# Recognition of McbR by a nanobody

McbR from Clostridium is a transcriptional regulator of the helix-turn-helix type. The site considered here was largely helical, joining a stretch near the N terminus to helices much later in the chain, and it mixed charged side chains with nonpolar patches. All structures and binding outcomes described here were computed predictions, not experimental measurements.

Target sequence: MSVLPKIGNKVSLTQRAYDTIKDAIIMNYFKPGDILSEERLADELAISRTPVRSALKMLSIEHLIVLNPSKNVVVSDISPKDVQEVTIVRSSLETTAVSLLASTISENQIIMLKSIVNKQEKAVQNNDYQLFIKFYYEFHVVIGELTNNKWLFEMIKNVNTIMQRYLILSGTLKQHSKKAICEHYCIIDKLEKGDANAAEAKMREHLNNVNEQIFI

Starting nanobody sequence: EVQVVESGGGLVQPGGSLRLSCAASGFSSSFSELDIGWYRQAPGNQHERVAIIYSSGLTLYPDSVKGRFTISRDNAKNTGYLQMNSLKSEDTAVYYCATLEKYSRVGWDIYWGQGTQVTVSS

Here is the predicted structure of the unmutated complex.
């Protein structure tokens, strides 16, 4: 029985516009304070204004843009205070994630996490900070995904999107990337040993260290 | 095994044009599912992504090359292209093709070519 006709396997124009505009914001192609035009975005993306408007609404809900009363679309800013507040939430979510993972994580999942950190090392060796931050983000979000708790995963992804953008804008980890990589390996080591309390402590220490580096 | 091979680099005078090609093979995904990026690096500088074309066909450029560079793809030939017009001396760099293959909802593998030298000088 089919209540609705099948639409096929196409990715919606709204989703494509959302993904592209989000990448542009995160990678600083669209800078904090930039005013975006629905019409110009539609022209640049070669699509109509309706899917662009829908994508901008999604981005506003995620705090990547601001839709102010004059109907201007403004790329939002991120302050060090925002990051301090986000880190509190991030710490609760991600320490819970590693604590849950310590008893369930498989050998193949450990290999996956190690491979992500190896990509961080290669990005640093290549002097590619933006790529390092991409794989930094992947490490934290994949930990959330591996819990198989969709609520935890989505919340971890949301707070790490904010962190990814800030770390790219600020360059905070440029001088601390090797330290962050070592901290990621330490977290993996505690997960591999099945030590929930130690994994939690190492994740908390890592997030605290990153937060302290914001003010140096 | 994954292979990414760039071609089309060379020496050109300011104001000139070059077209770079990126042939890709050996992926578990079809070529049409890949995102293709062009990066450049001059000595002592950071990598700079100068163009990306998503599997959907959507393209993005930084301000430094917008209006001068055009990325495209031919899925039937498993090839990406970077058309570079109105070249300036500051465009001198090694240009790398990168292909991005999604392996999970949030995870990507990136595969680099060997790079092709572009030199803009009079």
């Amino acid at each position: 029985m089919s209540v609705l006709p099948k639409i096929g396997n196409k990715v919606s124009l709204t989703q494509r516009a959302y993904d592209t505009i989000k990448d542009a914001i995160i990678m600083n192609y669209f800078k904090p304070g930039d005013i975006l035009s629905e019409e110009r975005l539609a022209d640049e993306l070669a699509i109509s204004r309706t899917p662009v408007r829908s994508a901008l609404k999604m981005l506003s809900i995620e705090h990547l843009i601001v839709l102010n009363p004059s109907k201007n679309v403004v790329v939002s800013d991120i302050s060090p205070k925002d990051v301090q507040e986000v880190t509190i939430v991030r710490s609760s979510l991600e320490t819970t994630a590693v604590s849950l993972l310590a008893s369930t994580i498989s050998e193949n999942q450990i290999i996956m996490l190690k491979s992500i950190v190896n990509k961080q090392e290669k990005a640093v060796q290549n002097n590619d900070y933006q790529l390092f931050i991409k794989f930094y983000y992947e490490f934290h979000v994949v930990i959330g995904e591996l819990t198989n708790n969709k609520w935890l995963f989505e919340m971890i992804k949301n707070v790490n999107t904010i962190m990814q953008r800030y770390l790219i804008l600020s360059g905070t980890l440029k001088q601390h990337s090797k330290k962050a990589i070592c901290e990621h390996y330490c977290i993996i080591d505690k997960l591999e040993k099945g030590d929930a309390n130690a994994a939690e402590a190492k994740m908390r220490e890592h997030l605290n260290n990153v937060n302290e580096q914001i003010f140096i | 095994e994954v292979q990414v091979v760039e071609s089309g680099g060379g020496l050109v005078q300011p104001g000139g044009s070059l077209r770079l090609s990126c042939a890709a093979s050996g992926f578990s995904s079809s070529f049409s599912e890949l995102d293709i990026g062009w990066y450049r690096q001059a000595p002592g500088n950071q990598h700079e992504r100068v163009a990306i074309i998503y599997s959907s066909g959507l393209t993005l450029y930084p301000d430094s090359v917008k209006g001068r560079f055009t990325i495209s793809r031919d899925n039937a030939k498993n090839t990406g292209y970077l058309q570079m017009n109105s070249l300036k001396s500051e465009d001198t760099a090694v240009y790398y093709c990168a292909t991005l293959e999604k392996y999970s909802r949030v995870g990507w593998d990136i595969y680099w070519g060997q790079g092709t030298q572009v030199t803009v000088s009079s």

Residues are numbered sequentially along each chain, not by an antibody scheme. In the starting model, the binder's CDR2 loop lay along the target's N-terminal helix, from Arg16 to Ala24. Its CDR3 loop met target Lys119, Glu138, Val141 and Phe153, among others, and its framework reached target Tyr29 and the loop around Asn127. Each design carried substitutions in the binder and was compared with its parent, the best design up to that point.

## CDR2 and the middle of CDR3

In the first design, p.Ser56Glu + p.Leu58Tyr sharply lowered predicted binding. In the parent, both binder residues rested against target Arg16, and Leu58 also touched target Leu45. A glutamate might have paired with the arginine, but the variant could not be placed reliably, so its contacts offered no explanation. The starting design remained the parent.

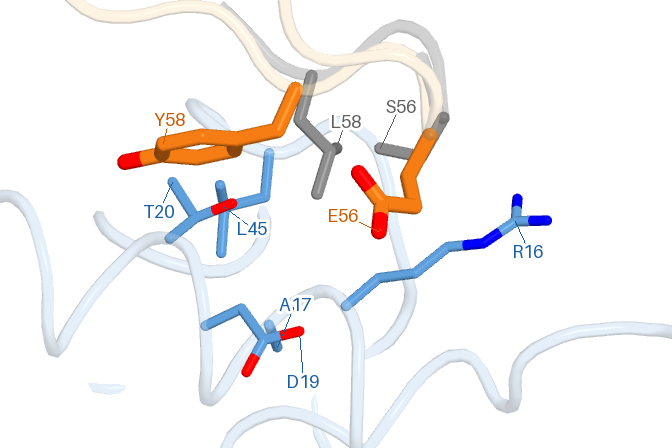
Binder p.Ser56Glu + p.Leu58Tyr laid onto the parent's pose, with old side chains gray, new ones orange, and target residues including Arg16, Thr20 and Leu45 blue. Each close-up shows one of several predicted models, with close polar atoms joined by dashes; only those that persist from model to model count as bonds in the text.

After p.Ser56Asp + p.Val106Trp + p.Trp108Asp, the binder showed a large loss in predicted affinity, and the design was dropped. Binder Val106 had sat against target Val141 and Phe153, Trp108 against target Lys134, and Ser56 against target Arg16. No dependable pose emerged. An indole may have been too bulky at position 106, but either new carboxylate could also have been responsible.

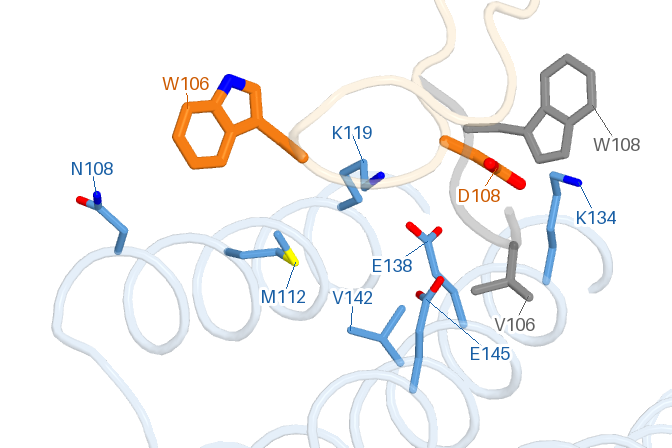
Binder p.Val106Trp + p.Trp108Asp laid onto the parent's pose, near target Lys119, Lys134, Glu138 and Val142.

The binder with p.Ser56Lys + p.Leu60Ile + p.Arg105Glu was predicted to underperform the parent and was set aside. Binder Lys56 brought a positive charge close to target Arg16. Binder Ile60 touched target Ala24 and Tyr29, where leucine had touched Thr20 and Ala24. Binder Glu105 kept the arginine's contact with target Phe153 and formed a salt bridge to Lys157, although it lay near the target's acidic Glu145 and Glu154. Elsewhere, binder Gln46 lost its hydrogen bonds to the target.

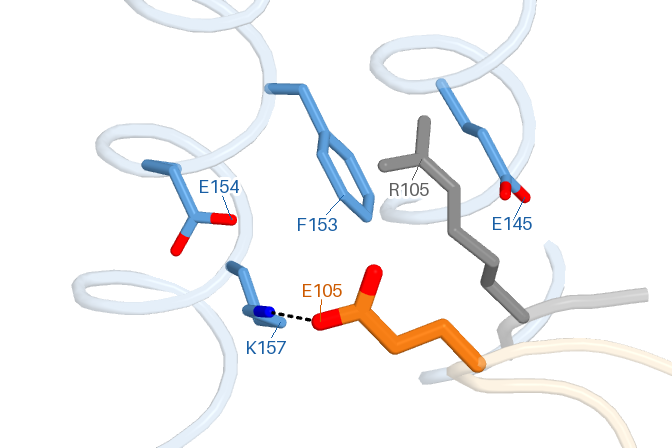
Binder p.Arg105Glu among target Glu145, Phe153, Glu154 and Lys157.

The pair p.Leu60Ile + p.Arg105Glu made the nanobody bind better in the model, and this design became the parent. Binder Ile60 left target Thr20 and Ala24 for Tyr29, while binder Glu105 again bridged to target Lys157 despite the nearby Glu154. The retained binder Ser56 gained a hydrogen bond to target Thr20. Neither substitution could be credited alone, but the preceding design differed only by Lys56, which marked that lysine as its liability.

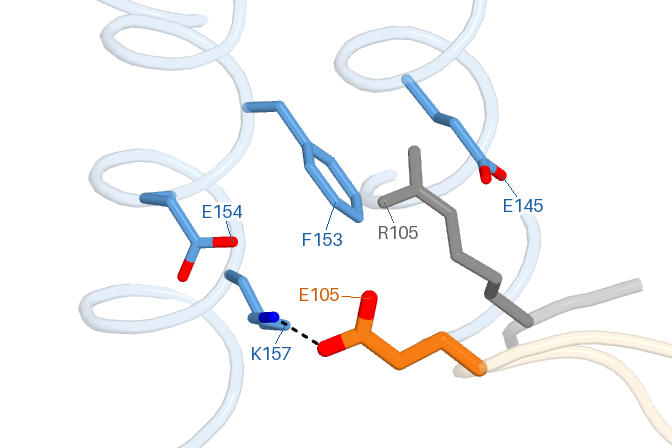
Binder p.Arg105Glu beside target Phe153 and Lys157, with Glu145 and Glu154 also drawn.

## Small loop residues and their neighbours

Here p.Glu33Asp + p.Ser56Arg + p.Glu105Arg greatly reduced computed binding, and the parent stood. Binder Glu33, in CDR1, had made no lasting contact. The other substitutions removed the serine that bonded to target Thr20 and the carboxylate that paired with target Lys157. Repulsion between the new arginines and basic target residues was plausible, but the pose was too uncertain to show it.

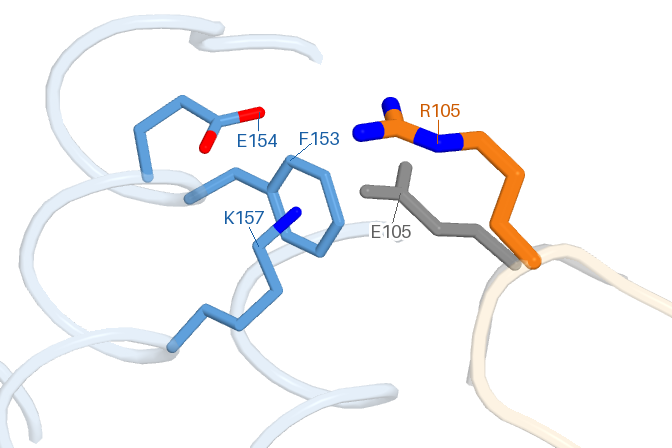
Binder p.Glu105Arg with target Phe153, Glu154 and Lys157.

After p.Leu58Asn + p.Gly107Asp, expected affinity fell far below the parent's, and neither change was kept. Binder Leu58 had leaned on target Thr20, and binder Gly107 had just grazed target Glu138. The model found no convincing arrangement for the variant. An aspartate at 107 may have been repelled by that glutamate or may have restricted a backbone that needed glycine's freedom.

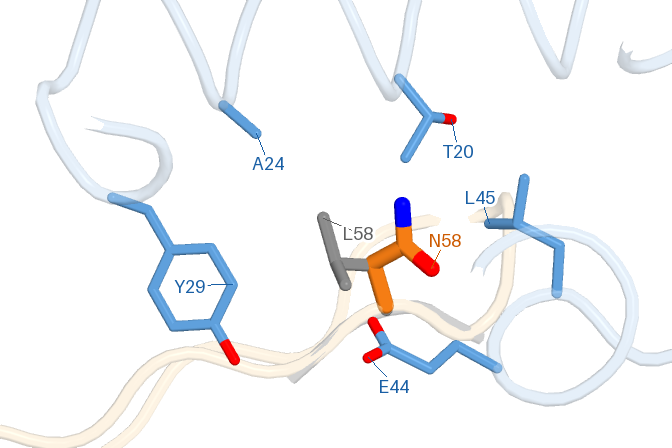
Binder p.Leu58Asn laid onto the parent's pose, near target Thr20, Ala24 and Leu45.

The binder with p.Thr59Val + p.Gly107Asn + p.Trp108Arg fell far short of the parent in predicted binding and was discarded. Binder Thr59 had lacked a steady partner, whereas Trp108 had lain against target Lys134 and bonded through its backbone to target Lys119. An arginine between those lysines could have been unfavourable, as could the loss of binder Gly107 again. Without a trustworthy pose, the cause stayed open.

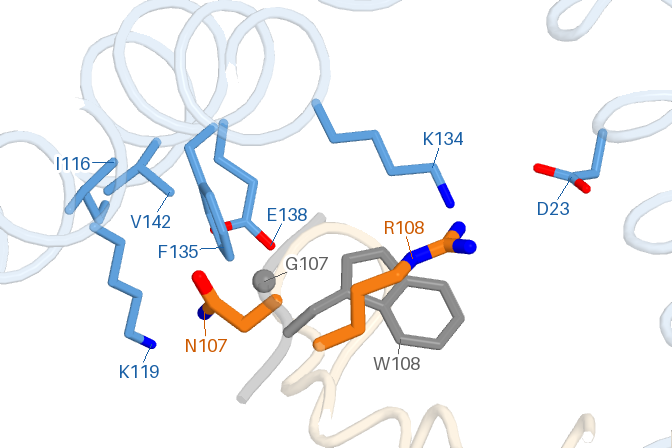
Binder p.Gly107Asn + p.Trp108Arg with target Lys119, Lys134, Phe135 and Glu138.

On its own, p.Ser56Arg made the nanobody bind far worse in the model, so serine stayed. Binder Ser56 had nestled against target Thr20 and hydrogen-bonded to it, whereas the arginine only brushed target Arg16, Asp19 and Thr20. Together with the lysine result, this suggested that a long, basic side chain could not replace a small hydroxyl-bearing one so close to the helix.

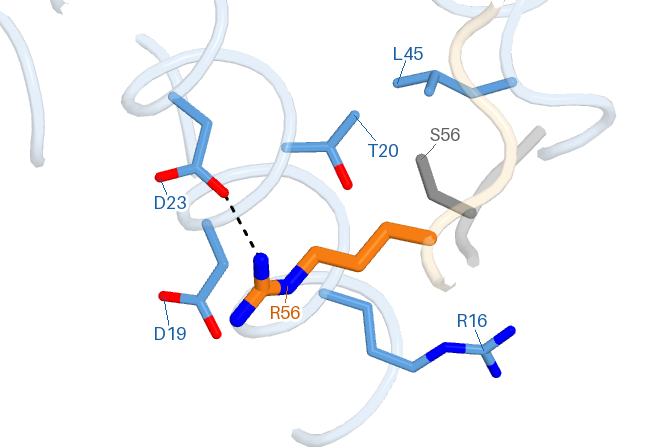
Binder p.Ser56Arg beside target Arg16, Asp19 and Thr20.

Here p.Thr59Asp + p.Leu100Asn + p.Val106Tyr lowered predicted binding steeply, leaving the parent in place. Of the original binder residues, only Val106 had held a steady contact, with target Val141. This was another loss involving an aromatic ring at 106, consistent with limited room. However, the complex could not be modelled with confidence, and the other substitutions might have disturbed the binder's own loops.

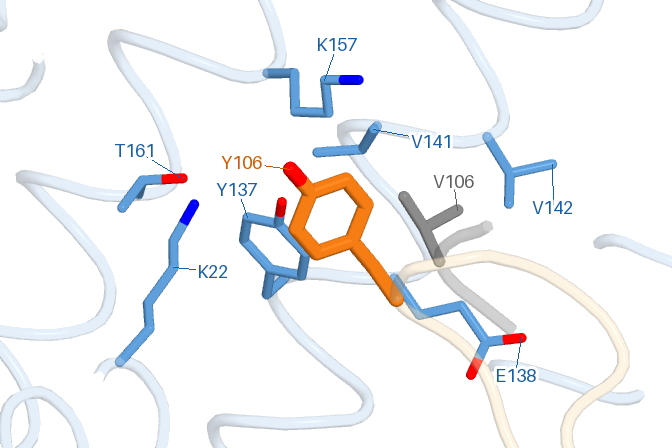
Binder p.Val106Tyr laid onto the parent's pose, near target Tyr137, Glu138, Val141 and Lys157.

## The target helices bearing Glu138 and Asp23

After p.Trp108His, the binder showed a gain in predicted affinity, and the design became the parent. Binder His108 gave up the tryptophan's contact with target Lys134, kept the backbone hydrogen bond to Lys119, and bonded to target Glu138 through both backbone and side chain. Binder Tyr103 exchanged its bond to Glu138 for contact with target Met112, while binder Ser104 and the backbone of Glu105 gained bonds to target Glu145. The compact, polar imidazole apparently suited this charged surface and let the loop settle differently.

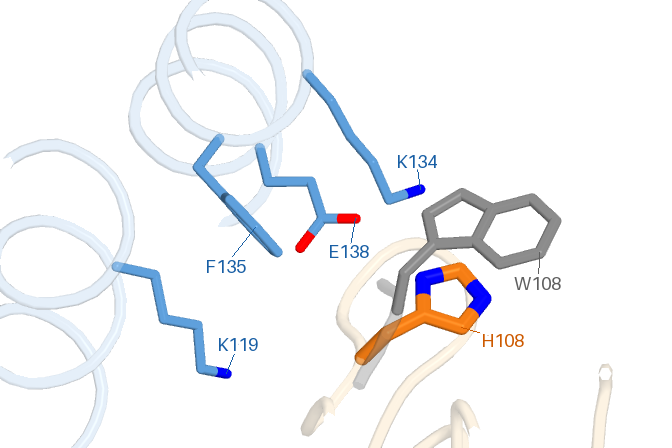
Binder p.Trp108His among target Lys119, Lys134, Phe135 and Glu138.

The binder with p.Tyr54Asn + p.Asp109Tyr was computed to underperform this parent by a wide margin and was not retained. Binder position 54 traded a faint contact with target Asp23 for an equally faint one with Thr20. Binder Asp109 had formed a salt bridge with target Lys119, which the tyrosine scarcely reached. Loss of that ion pair was the more evident explanation, although it was not tested separately.

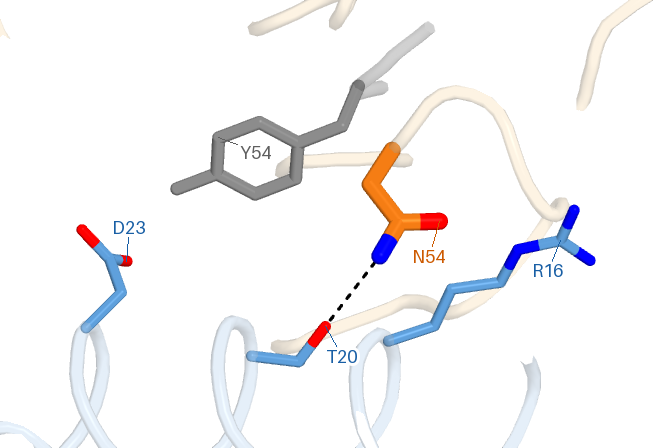
Binder p.Tyr54Asn near target Arg16, Thr20 and Asp23.

Together, p.Leu58Gly + p.Ile60Gln + p.Val106Ile made the nanobody bind far better in the model, and all were carried forward. Binder Gly58 largely surrendered the contact that leucine had made with target Arg16. Binder Gln60 lay against target Asp23 and Tyr29, as isoleucine had in this parent, but also hydrogen-bonded to the backbone of target Thr20, which a hydrocarbon side chain cannot do.

Binder Ile106 kept target Val141 and Phe153, lost Val142, and reached Glu138 and Lys157. Elsewhere, binder Arg49, Tyr54 and Ser56 gained contacts with target Met27, Asp19 and Gln15, respectively. Removing the leucine may have let CDR2 fit the helix more closely while isoleucine filled more of the nonpolar patch, but the individual contributions were unresolved.

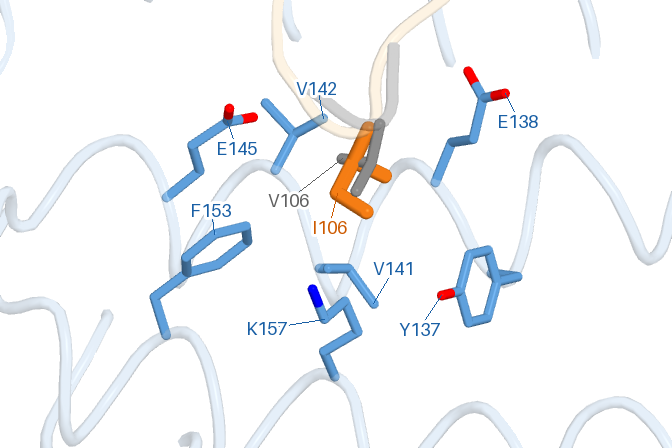
Binder p.Val106Ile with target Glu138, Val141, Val142, Phe153 and Lys157.

## The polar face of CDR2 and the CDR3 patch

Here p.Tyr54Phe + p.Ile106Val cut predicted binding severely, and the parent was kept. In that parent, binder Tyr54 lay against target Asp19 and Asp23 and hydrogen-bonded to the latter. Phenylalanine lacked the hydroxyl for this bond, and valine shortened the side chain facing target Val141 and Phe153. Either could have mattered, and no reliable pose was available to distinguish them.

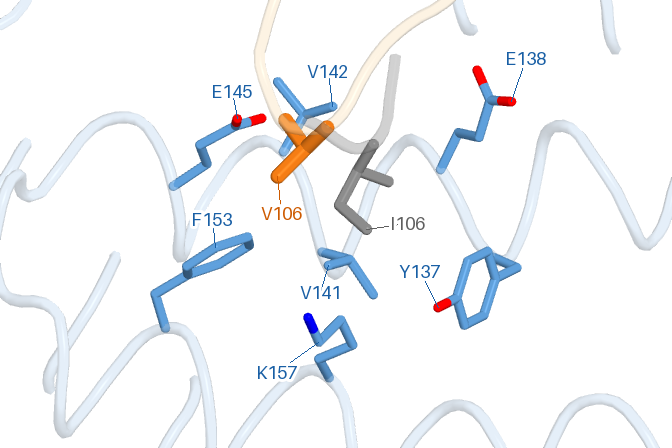
Binder p.Ile106Val laid onto the parent's pose, near target Glu138, Val141, Phe153 and Lys157.

After p.Ser32Thr + p.Ser56Asp, modelled affinity dropped far below the parent's, and the design was set aside. Binder position 32 had no steady partner before or after. Binder Asp56 gained a salt bridge to target Arg16 but lost the serine's contact with target Gln15, its backbone bond to Arg16 and its hydrogen bond to Asp19. Binder His47 also lost its backbone bonds to target Asn126 and Asn127. The new ion pair apparently did not repay the loss of this wider network.

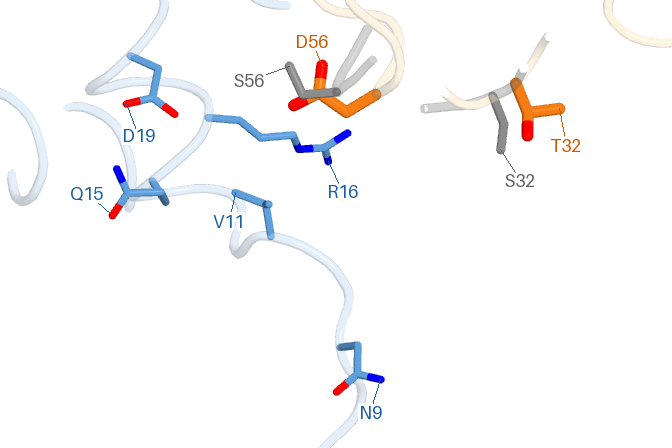
Binder p.Ser32Thr + p.Ser56Asp, with target residues including Gln15, Arg16 and Asp19.

The binder with p.Gln60Ile + p.Glu105Ser + p.His108Trp trailed far behind the parent in predicted affinity and did not replace it. Binder Ile60 touched target Thr20, Ala24 and Tyr29 without the glutamine's hydrogen bond. Binder Ser105 bonded to target Glu145 and removed the clash of like charges, but forfeited the bridge to Lys157. Binder Trp108 kept the backbone bonds to target Lys119 and Glu138 but lacked histidine's side-chain bond. Each change thus removed a polar interaction, and the cost may have been shared.

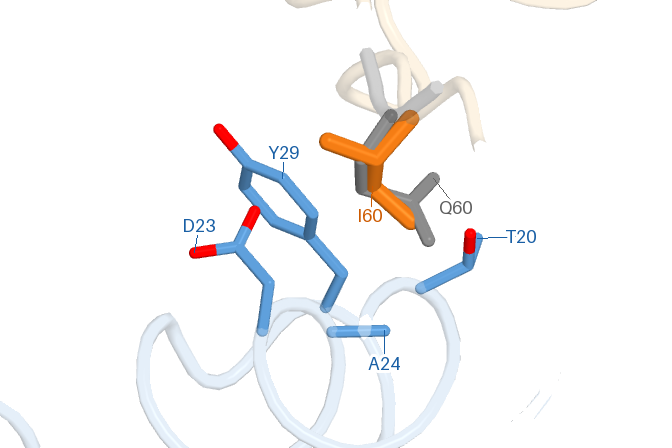
Binder p.Gln60Ile among target Thr20, Asp23, Ala24 and Tyr29.

The combination p.Ser56Arg + p.Ile106Val + p.His108Trp was predicted to make the nanobody bind far worse, and it was not adopted. Binder Arg56 merely skimmed target Thr20, without the serine's hydrogen bonds. Binder Val106 met target Tyr137 and Val141 but no longer Phe153, and binder Trp108 lay on target Lys134 with no bond to Glu138. The whole binder shifted, bringing its framework Tyr39 against target Asn126 and Asp128, so these local changes could not be read independently.

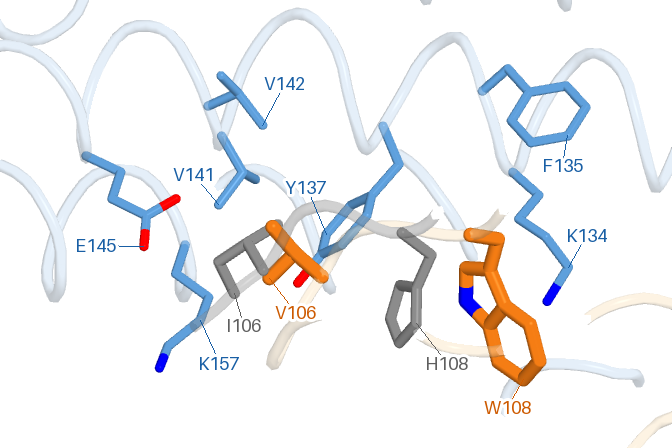
Binder p.Ile106Val + p.His108Trp with target Lys134, Tyr137, Val141 and Lys157.

## The interface as a whole

The best design overall carried p.Leu58Gly + p.Leu60Gln + p.Arg105Glu + p.Val106Ile + p.Trp108His relative to the start. It was predicted to bind far better than the starting nanobody, and its interface was modelled with confidence.

Final nanobody sequence: EVQVVESGGGLVQPGGSLRLSCAASGFSSSFSELDIGWYRQAPGNQHERVAIIYSSGGTQYPDSVKGRFTISRDNAKNTGYLQMNSLKSEDTAVYYCATLEKYSEIGHDIYWGQGTQVTVSS

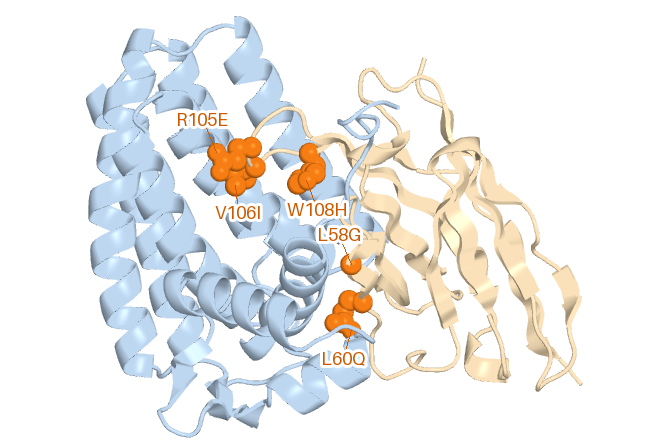
The whole final complex, with the target pale blue, the binder pale orange and the side chains that differ from the start shown as orange spheres.

Against the target's N-terminal helix, the predictions favoured uncharged CDR2 side chains able to form hydrogen bonds: binder Tyr54 for target Asp23, a small Ser56 for target Asp19, and Gln60 for the backbone of target Thr20, accompanied by glycine at binder position 58. In the framework, binder His47 held the target loop from Asn126 to Asp128, and binder Arg49 paired with target Asp23.

In CDR3, they favoured acidic residues at binder positions 105 and 109, opposite target Lys157 and Lys119, a branched aliphatic residue at 106 against target Val141 and Phe153, and histidine at 108 for target Glu138. Of the retained substitutions, only the histidine was shown to help by itself.

The clearest thing to avoid was a larger, charged residue at binder position 56. Lysine and arginine each lowered predicted binding, and every design with an acid there also lost. On the weaker evidence of combined substitutions, the predictions also argued against placing an aromatic ring at 106 or replacing binder Tyr54, Gly107 or Asp109.